Side-chain changes in a minibinder against proteasome assembly chaperone 3

The target was proteasome assembly chaperone 3 from Heteroscleromorpha, possibly a single domain of it: MAVSCSAVKSKQGKIEIEGRKLDVVCSLFSDRVFLFISELQKMGTLLDVRQETMPATSAHVFSVSTLLGLDTPEVHVFGRAIAGHLLLPPGHDLTLALGLKKPSPHILPHLLPLLEDYKLWESPSLPTPSADSHMTGNTGL

The starting design was an 89-residue minibinder: SKKRYIVSGYLVELYRDEDGNKVLRFTELEPTPSGVFVFEIVKTDDPDKYIVIQRRYDKNDNLLEETSFTIEKDPDADDDDPFGFSDFN

Predicted structure:
């Protein structure tokens, strides 16, 4: 079948945290971000992170489901932290392949800044503390 | 042989393609207004290489977006089955 489809932005590379090498691939689709993060080239856990906007507050809520592999509260913390830090495009969900031997939350402060290099979208406008003193109820902005 | 299960709104399948490669495929079961997402992990002839293919289809099975990337297993890694293909024995 001849395929007529749009090009997808993608970036692949390596990062290192505490001597552990991680492969990172990010692909930006019209409705989701596909993010692959693997140590020792092991998938570990595949997560589906869905972003919903609360109608009354316009706040973003993340719902995390495990599609394959280890289903623990710790991996769900990774899913929420990554989605919240990267500020997914409006209406986008995150499909996350997380291949960590031990997904201990202590690595998140080191991991999250490094993932910024793989962010293929411009963040939504964030509330700026210098121009507007109101704290926003919008998560991820 | 082909093995299948459903988790969190995805159909997960392990099968061999026409070239004999093991494929782990994830198909979103409930279309959204944006369509259906499918992705596959293909175990290639090279024991150190896997291909991940991602696709998005509309409700009529027309392919809307597609990309792929290759993952190279660290030859020094102590896990020969990084995506758990043996879990579908």

The site lay across the target's strands and neighboring loops. It offered a hydrophobic face, including Phe29, Phe34, Phe36, Leu46, Leu67 and Leu68, bordered by polar residues such as Ser30, Asp31 and Arg32. All structures and binding outcomes here are predictions, with no experiments behind them. Each mutant was made from the best design so far and compared with it. Mutated residues always belong to the binder, and the partners they contact belong to the target.

Were the binder to take on Gln54→Leu and Pro82→Ile, the predicted result would be improved binding. Gln54, in strand 5, had hydrogen-bonded to the target's Ser27 and packed against Phe29 and Phe34. Leucine gave up the bond but kept both rings, and plausibly suited these nonpolar neighbors better. In the helix, Pro82 had touched the target's Gln41 and Lys42, whereas Ile82 found no steady partner. Neither mutation could be credited alone, and both were carried forward.

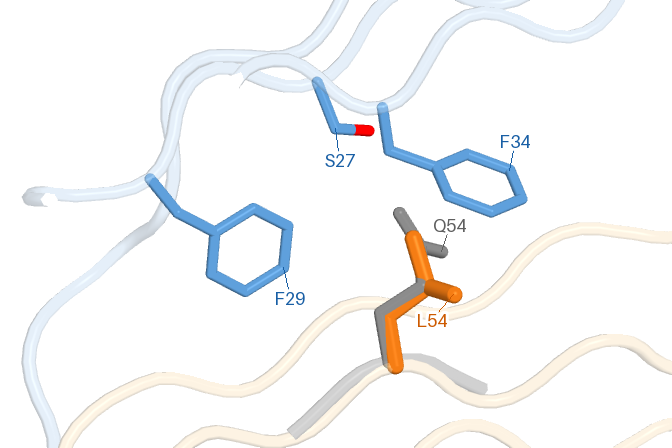
Gln54→Leu beside Ser27, Phe29 and Phe34, with the old side chain in gray, the new one in orange and the target's residues in blue. In every panel, a dashed line is a polar contact in that particular model; a bond that most other predictions lack is treated as absent in the text.

Between the best design so far and the Phe37→Gln, Thr67→Asn mutant, the better predicted binder was the former, by far. Phe37, in strand 4, had rested on the target's Phe29 and Arg32, and Thr67, in strand 6, on Val8 and Phe29. The mutant could not be placed reliably, perhaps because two polar amides covered Phe29 poorly.

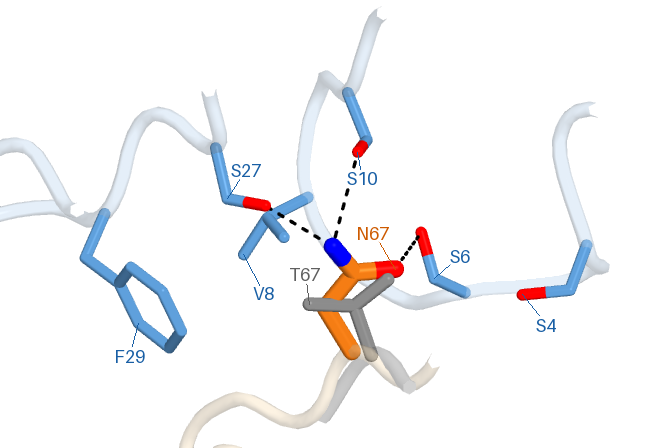
Thr67→Asn near the target's Val8, Ser27 and Phe29.

With Phe39→Trp and Leu63→Lys, predicted affinity fell. In strand 4, tryptophan kept the phenylalanine's contacts with the target's Leu46, Leu67 and Thr95 and added Phe34. Loop residue Leu63 had packed against Cys5, which lysine only grazed. The larger ring may have fitted badly, or the lost loop packing may have outweighed it.

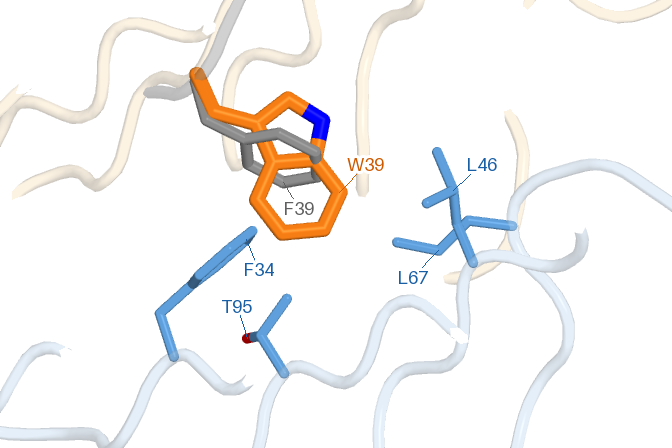
Phe39→Trp among the target's Phe34, Leu46, Leu67 and Thr95.

Leu54→Phe with Leu64→Ala was flagged as a possible affinity loss. Phe54 met the same target rings as leucine, Phe29 and Phe34, and Ala64 in strand 6 kept the backbone hydrogen bond to Ser6. The binder's Asn62 lost touch with the target's Val3, but otherwise the contacts explained little.

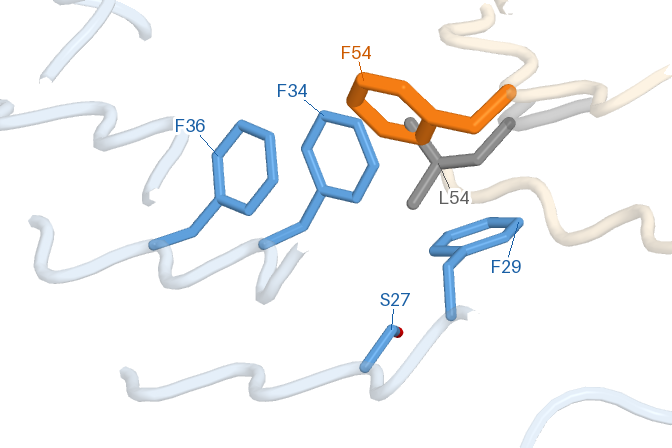
Leu54→Phe beside the target's Phe29 and Phe34.

Phe37→Trp with Glu72→Thr seemed to diminish predicted affinity. Tryptophan retained the target's Phe29 and Arg32 and also reached Thr95. Position 72 in strand 6, previously without a steady partner, barely brushed Gln41. Meanwhile binder residues 62 to 64 lost their hold on the target's Val3, Cys5 and Ser6, suggesting that a local gain came at a cost elsewhere.

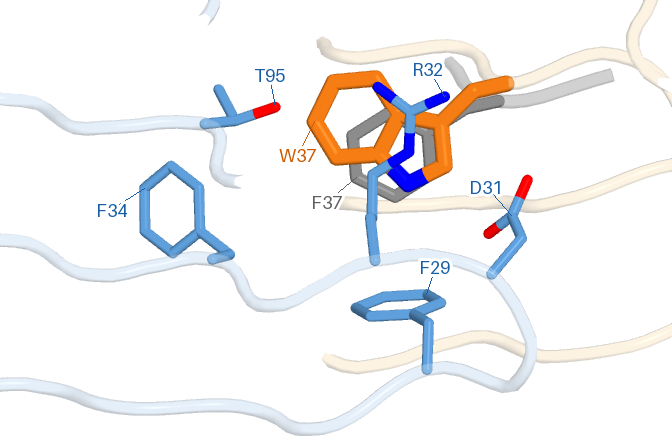
Phe37→Trp near the target's Phe29, Arg32 and Thr95.

The Glu28→Gln, Glu65→Asp mutant showed a large loss in computed affinity. Glu28, in strand 3, had formed salt bridges with the target's Arg32 and Arg50, which neutral glutamine could not replace. Glu65, in strand 6, had hydrogen-bonded to both the side chain and backbone of Ser30. Aspartate still packed against Val8 and Phe29 but lost those bonds, probably because it is one carbon shorter.

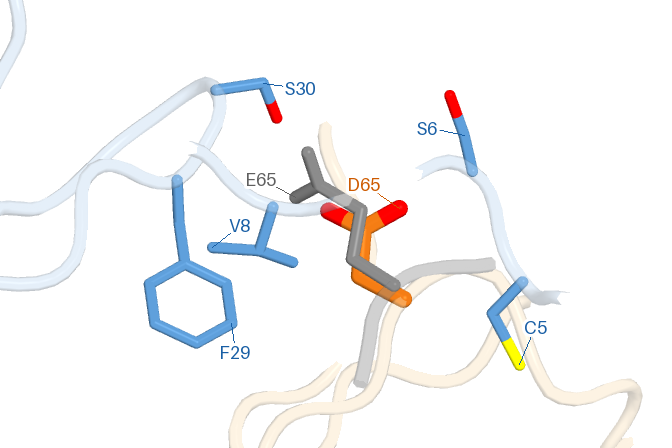
Glu65→Asp near the target's Val8, Phe29 and Ser30.

Were the binder to adopt Phe37→Thr and Arg56→Met, the expected result would be much weaker binding. Threonine gained a hydrogen bond to the target's Arg32 but no longer reached Phe29. In strand 5, methionine traded the arginine's hydrogen bond to Ser30 for packing against Phe29 and Asp31. The new contacts apparently could not replace the old.

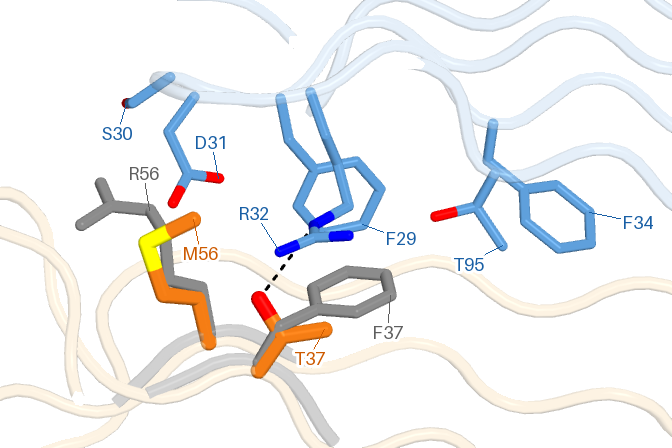
Phe37→Thr and Arg56→Met around the target's Phe29, Ser30, Asp31 and Arg32.

Between the best design so far and the Tyr10→Phe, Phe69→Leu mutant, the better predicted binder was the mutant. In strand 2, removing the tyrosine hydroxyl cost a hydrogen bond to the target's Arg32, but the ring kept Leu67 and added Asp48. In strand 6, Leu69 let go of Val25 while holding Phe34 and Phe36. The binder's Thr70 and Glu72 gained backbone hydrogen bonds to the target's Gln41, and its Leu24 reached Leu68. The smaller residue at 69 may have let the strand settle closer, though its effect was not isolated. Both mutations were carried forward.

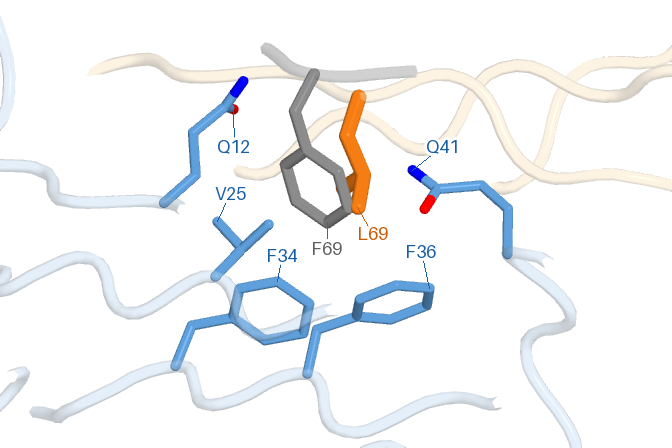
Phe69→Leu near the target's Val25, Phe34, Phe36 and Gln41.

With Leu24→Phe and the reversion Leu69→Phe, modelled affinity fell. Position 24, in strand 3, lost its contact with the target's Leu68. Phe69 regained Val25, but the binder shifted, and its Thr70 and Glu72 lost their bonds to the target's Gln41. This was consistent with a ring at 69 holding the strand away.

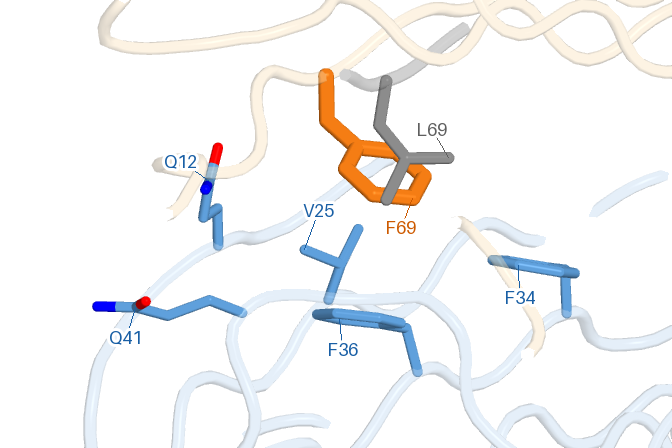
Leu69→Phe near the target's Val25, Phe34, Phe36 and Gln41.

Phe10→Tyr with Leu14→Glu was flagged for a large predicted affinity loss. Tyrosine recovered its hydrogen bond to the target's Arg32 and left Asp48. Position 14, also in strand 2, had no steady partner in either form, so glutamate may have disturbed the binder's own fold. The pose moved and the same two bonds to the target's Gln41 vanished, this time with Leu69 still present.

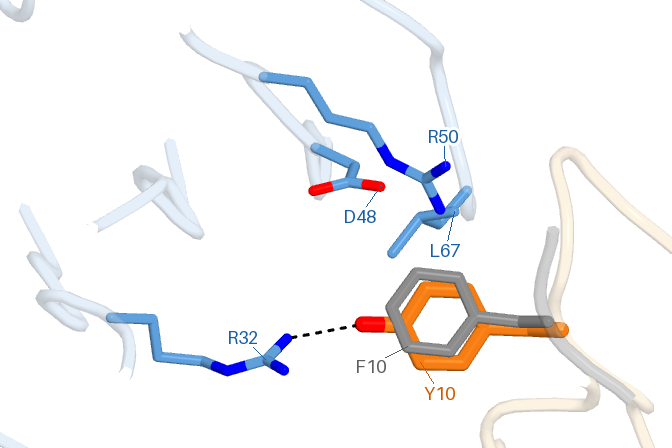
Phe10→Tyr near the target's Arg32, Asp48 and Leu67.

Phe37→Arg with Thr67→Val seemed to diminish predicted affinity sharply. Both original residues had touched the target's Phe29, and the mutant yielded no trustworthy pose. Valine resembles threonine in shape, so the new positive charge beside the target's Arg32 was the likelier suspect.

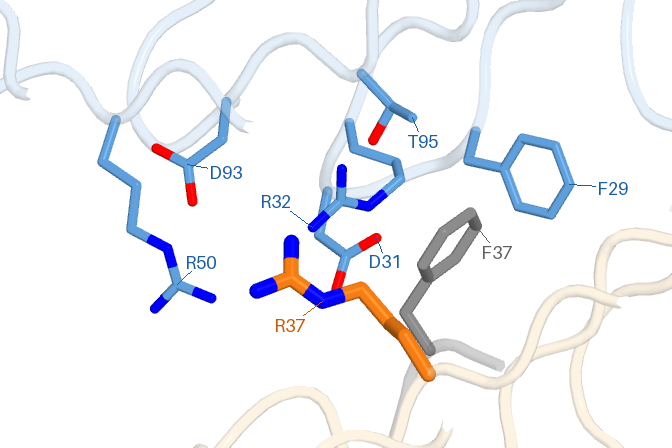
Phe37→Arg near the target's Phe29, Asp31 and Arg32.

The Arg56→Pro, Glu65→Asn mutant showed a large loss in computed affinity, and its placement was also uncertain. Both replaced side chains had hydrogen-bonded to the target's Ser30. Proline lacks the backbone NH used in strand pairing, and asparagine may have been too short, as aspartate seemed to be.

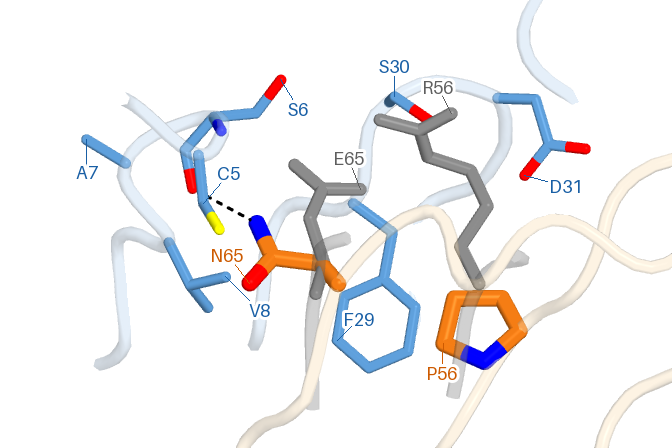
Arg56→Pro and Glu65→Asn near the target's Val8, Phe29 and Ser30.

Were the binder to take on Phe37→Arg and Val42→Thr, the predicted result would be a large loss of binding. No dependable pose emerged. Val42, in strand 4, had made no steady target contact, so suspicion again fell on removing the ring that lay against the target's Phe29 and Arg32.

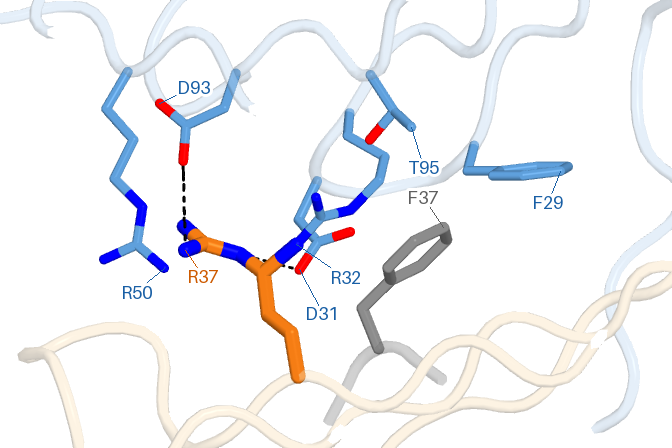
Phe37→Arg beside the target's Phe29, Arg32 and Arg50.

Between the best design so far and the Phe37→Arg, Leu63→Val mutant, the better predicted binder was the former. Here arginine formed salt bridges with the target's Asp31 and Asp93, but it abandoned Phe29 and sat near the like charges of Arg32 and Arg50. The binder's Glu28 lost its salt bridge to the target's Arg32, and the shorter Val63 no longer reached Cys5.

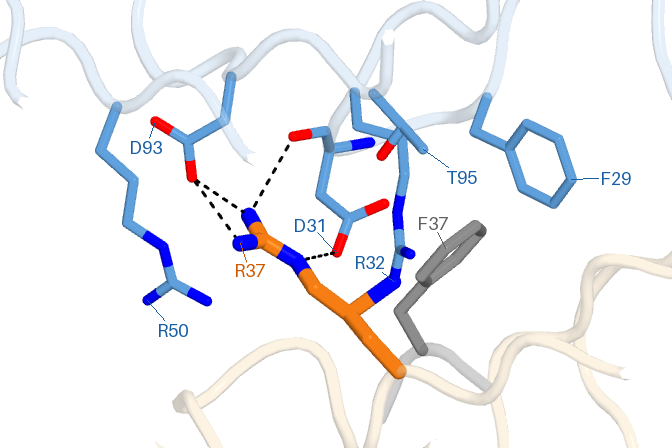
Phe37→Arg among the target's Asp31, Arg32, Arg50 and Asp93.

With Phe37→Arg and Thr67→Asn, predicted affinity fell steeply. Asn67 kept the threonine's partners, Val8 and Phe29, while Arg37 again exchanged Phe29 for Asp31 and Asp93. The binder shifted, its Glu28 lost the bridge to the target's Arg32, and its Leu54 left Phe34.

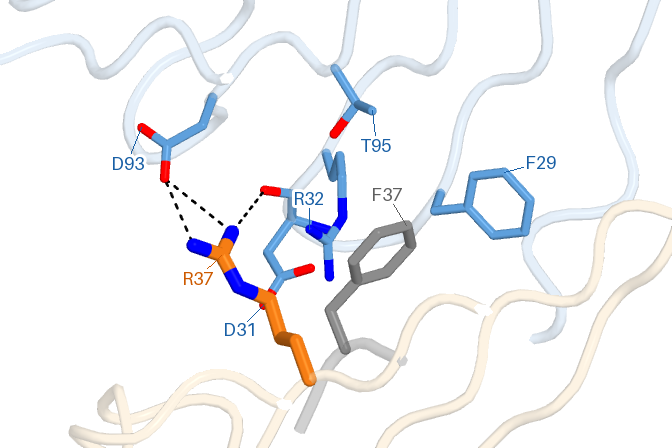
Phe37→Arg near the target's Phe29, Asp31, Arg32 and Asp93.

Phe37→Arg with Leu69→Phe was flagged for a large predicted affinity loss. Arginine made the same salt bridges, still near the target's Arg32 and Arg50, and Phe69 gained Val25 but lost Phe36. Recurring losses with different accompanying mutations suggested that these bridges could not substitute for the ring at 37.

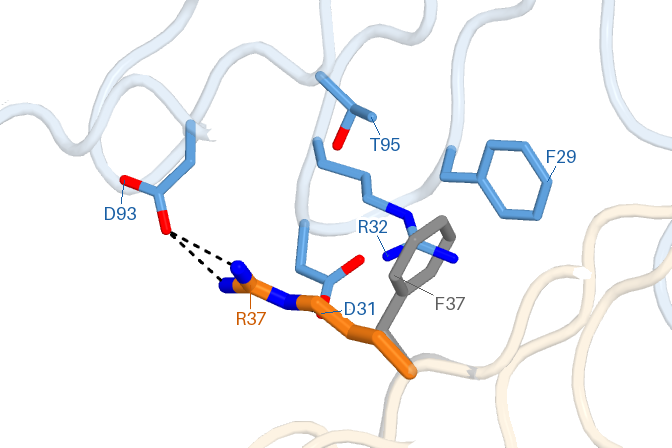
Phe37→Arg beside the target's Asp31, Arg32 and Asp93.

Leu69→Tyr with Phe83→Ile seemed to diminish predicted affinity greatly. Tyrosine reached the target's Val25 and hydrogen-bonded to Ser27, but lost Phe36. In the helix, Phe83 had packed against Met43 and Leu68, whereas isoleucine made only glancing contacts. The binder's Thr70 and Glu72 again lost their bonds to the target's Gln41, so excess bulk at 69 and too little at 83 may both have contributed.

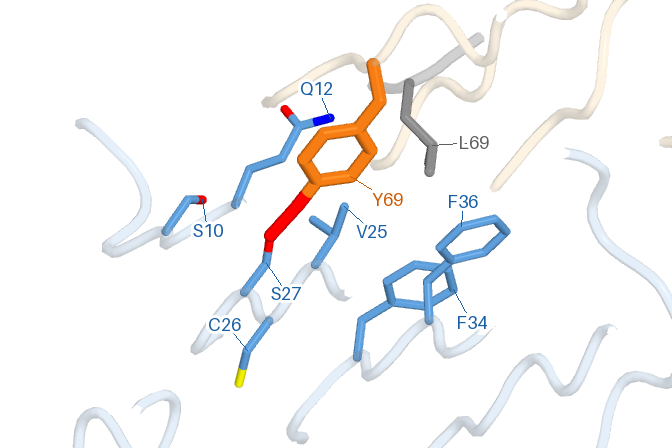
Leu69→Tyr near the target's Val25, Ser27, Phe34 and Phe36.

The best design overall carried Tyr10→Phe, Gln54→Leu, Phe69→Leu and Pro82→Ile. It was predicted to bind far better than the starting design, with a confidently modelled interface in which Ile82 now rested on the target's Leu68.

Its sequence was: SKKRYIVSGFLVELYRDEDGNKVLRFTELEPTPSGVFVFEIVKTDDPDKYIVILRRYDKNDNLLEETSLTIEKDPDADDDDIFGFSDFN

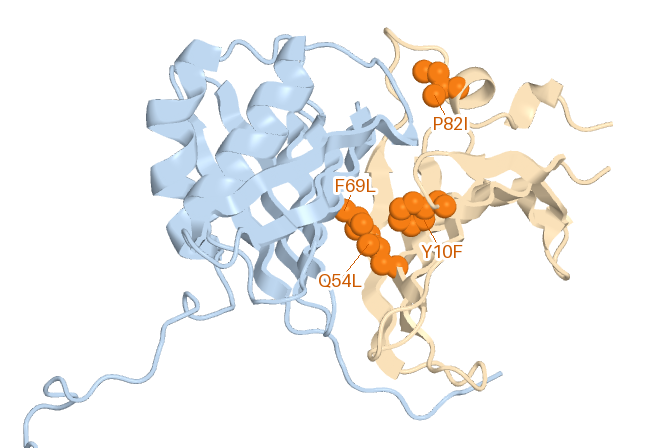
The final complex, with the target in pale blue, the binder in pale orange and side chains that differ from the start as orange spheres.

Although paired mutations left individual contributions uncertain, the predictions favored covering this target's hydrophobic face with nonpolar side chains of the right size. On the binder, that meant phenylalanine at 37 against the target's Phe29 and Arg32, and leucines at 54 and 69 against its Phe29, Phe34 and Phe36. Binder residues Phe10, Leu24, Phe39 and Phe83 covered the target's Met43, Leu46, Leu67 and Leu68, while Leu63 held Cys5 and Thr67 met Val8 and Phe29.

Around that core, the predictions favored an acidic residue at binder position 28 facing the target's Arg32, long polar side chains at 56 and 65 reaching Ser30, and backbone bonds from strand 6 to Ser6 and Gln41. They disfavored mutants with polar or positive residues at 37, tryptophan at 37 or 39, rings at 54 or 69, or shorter side chains at 65. An added contact or hydrogen bond was rarely worth disturbing the surrounding fit.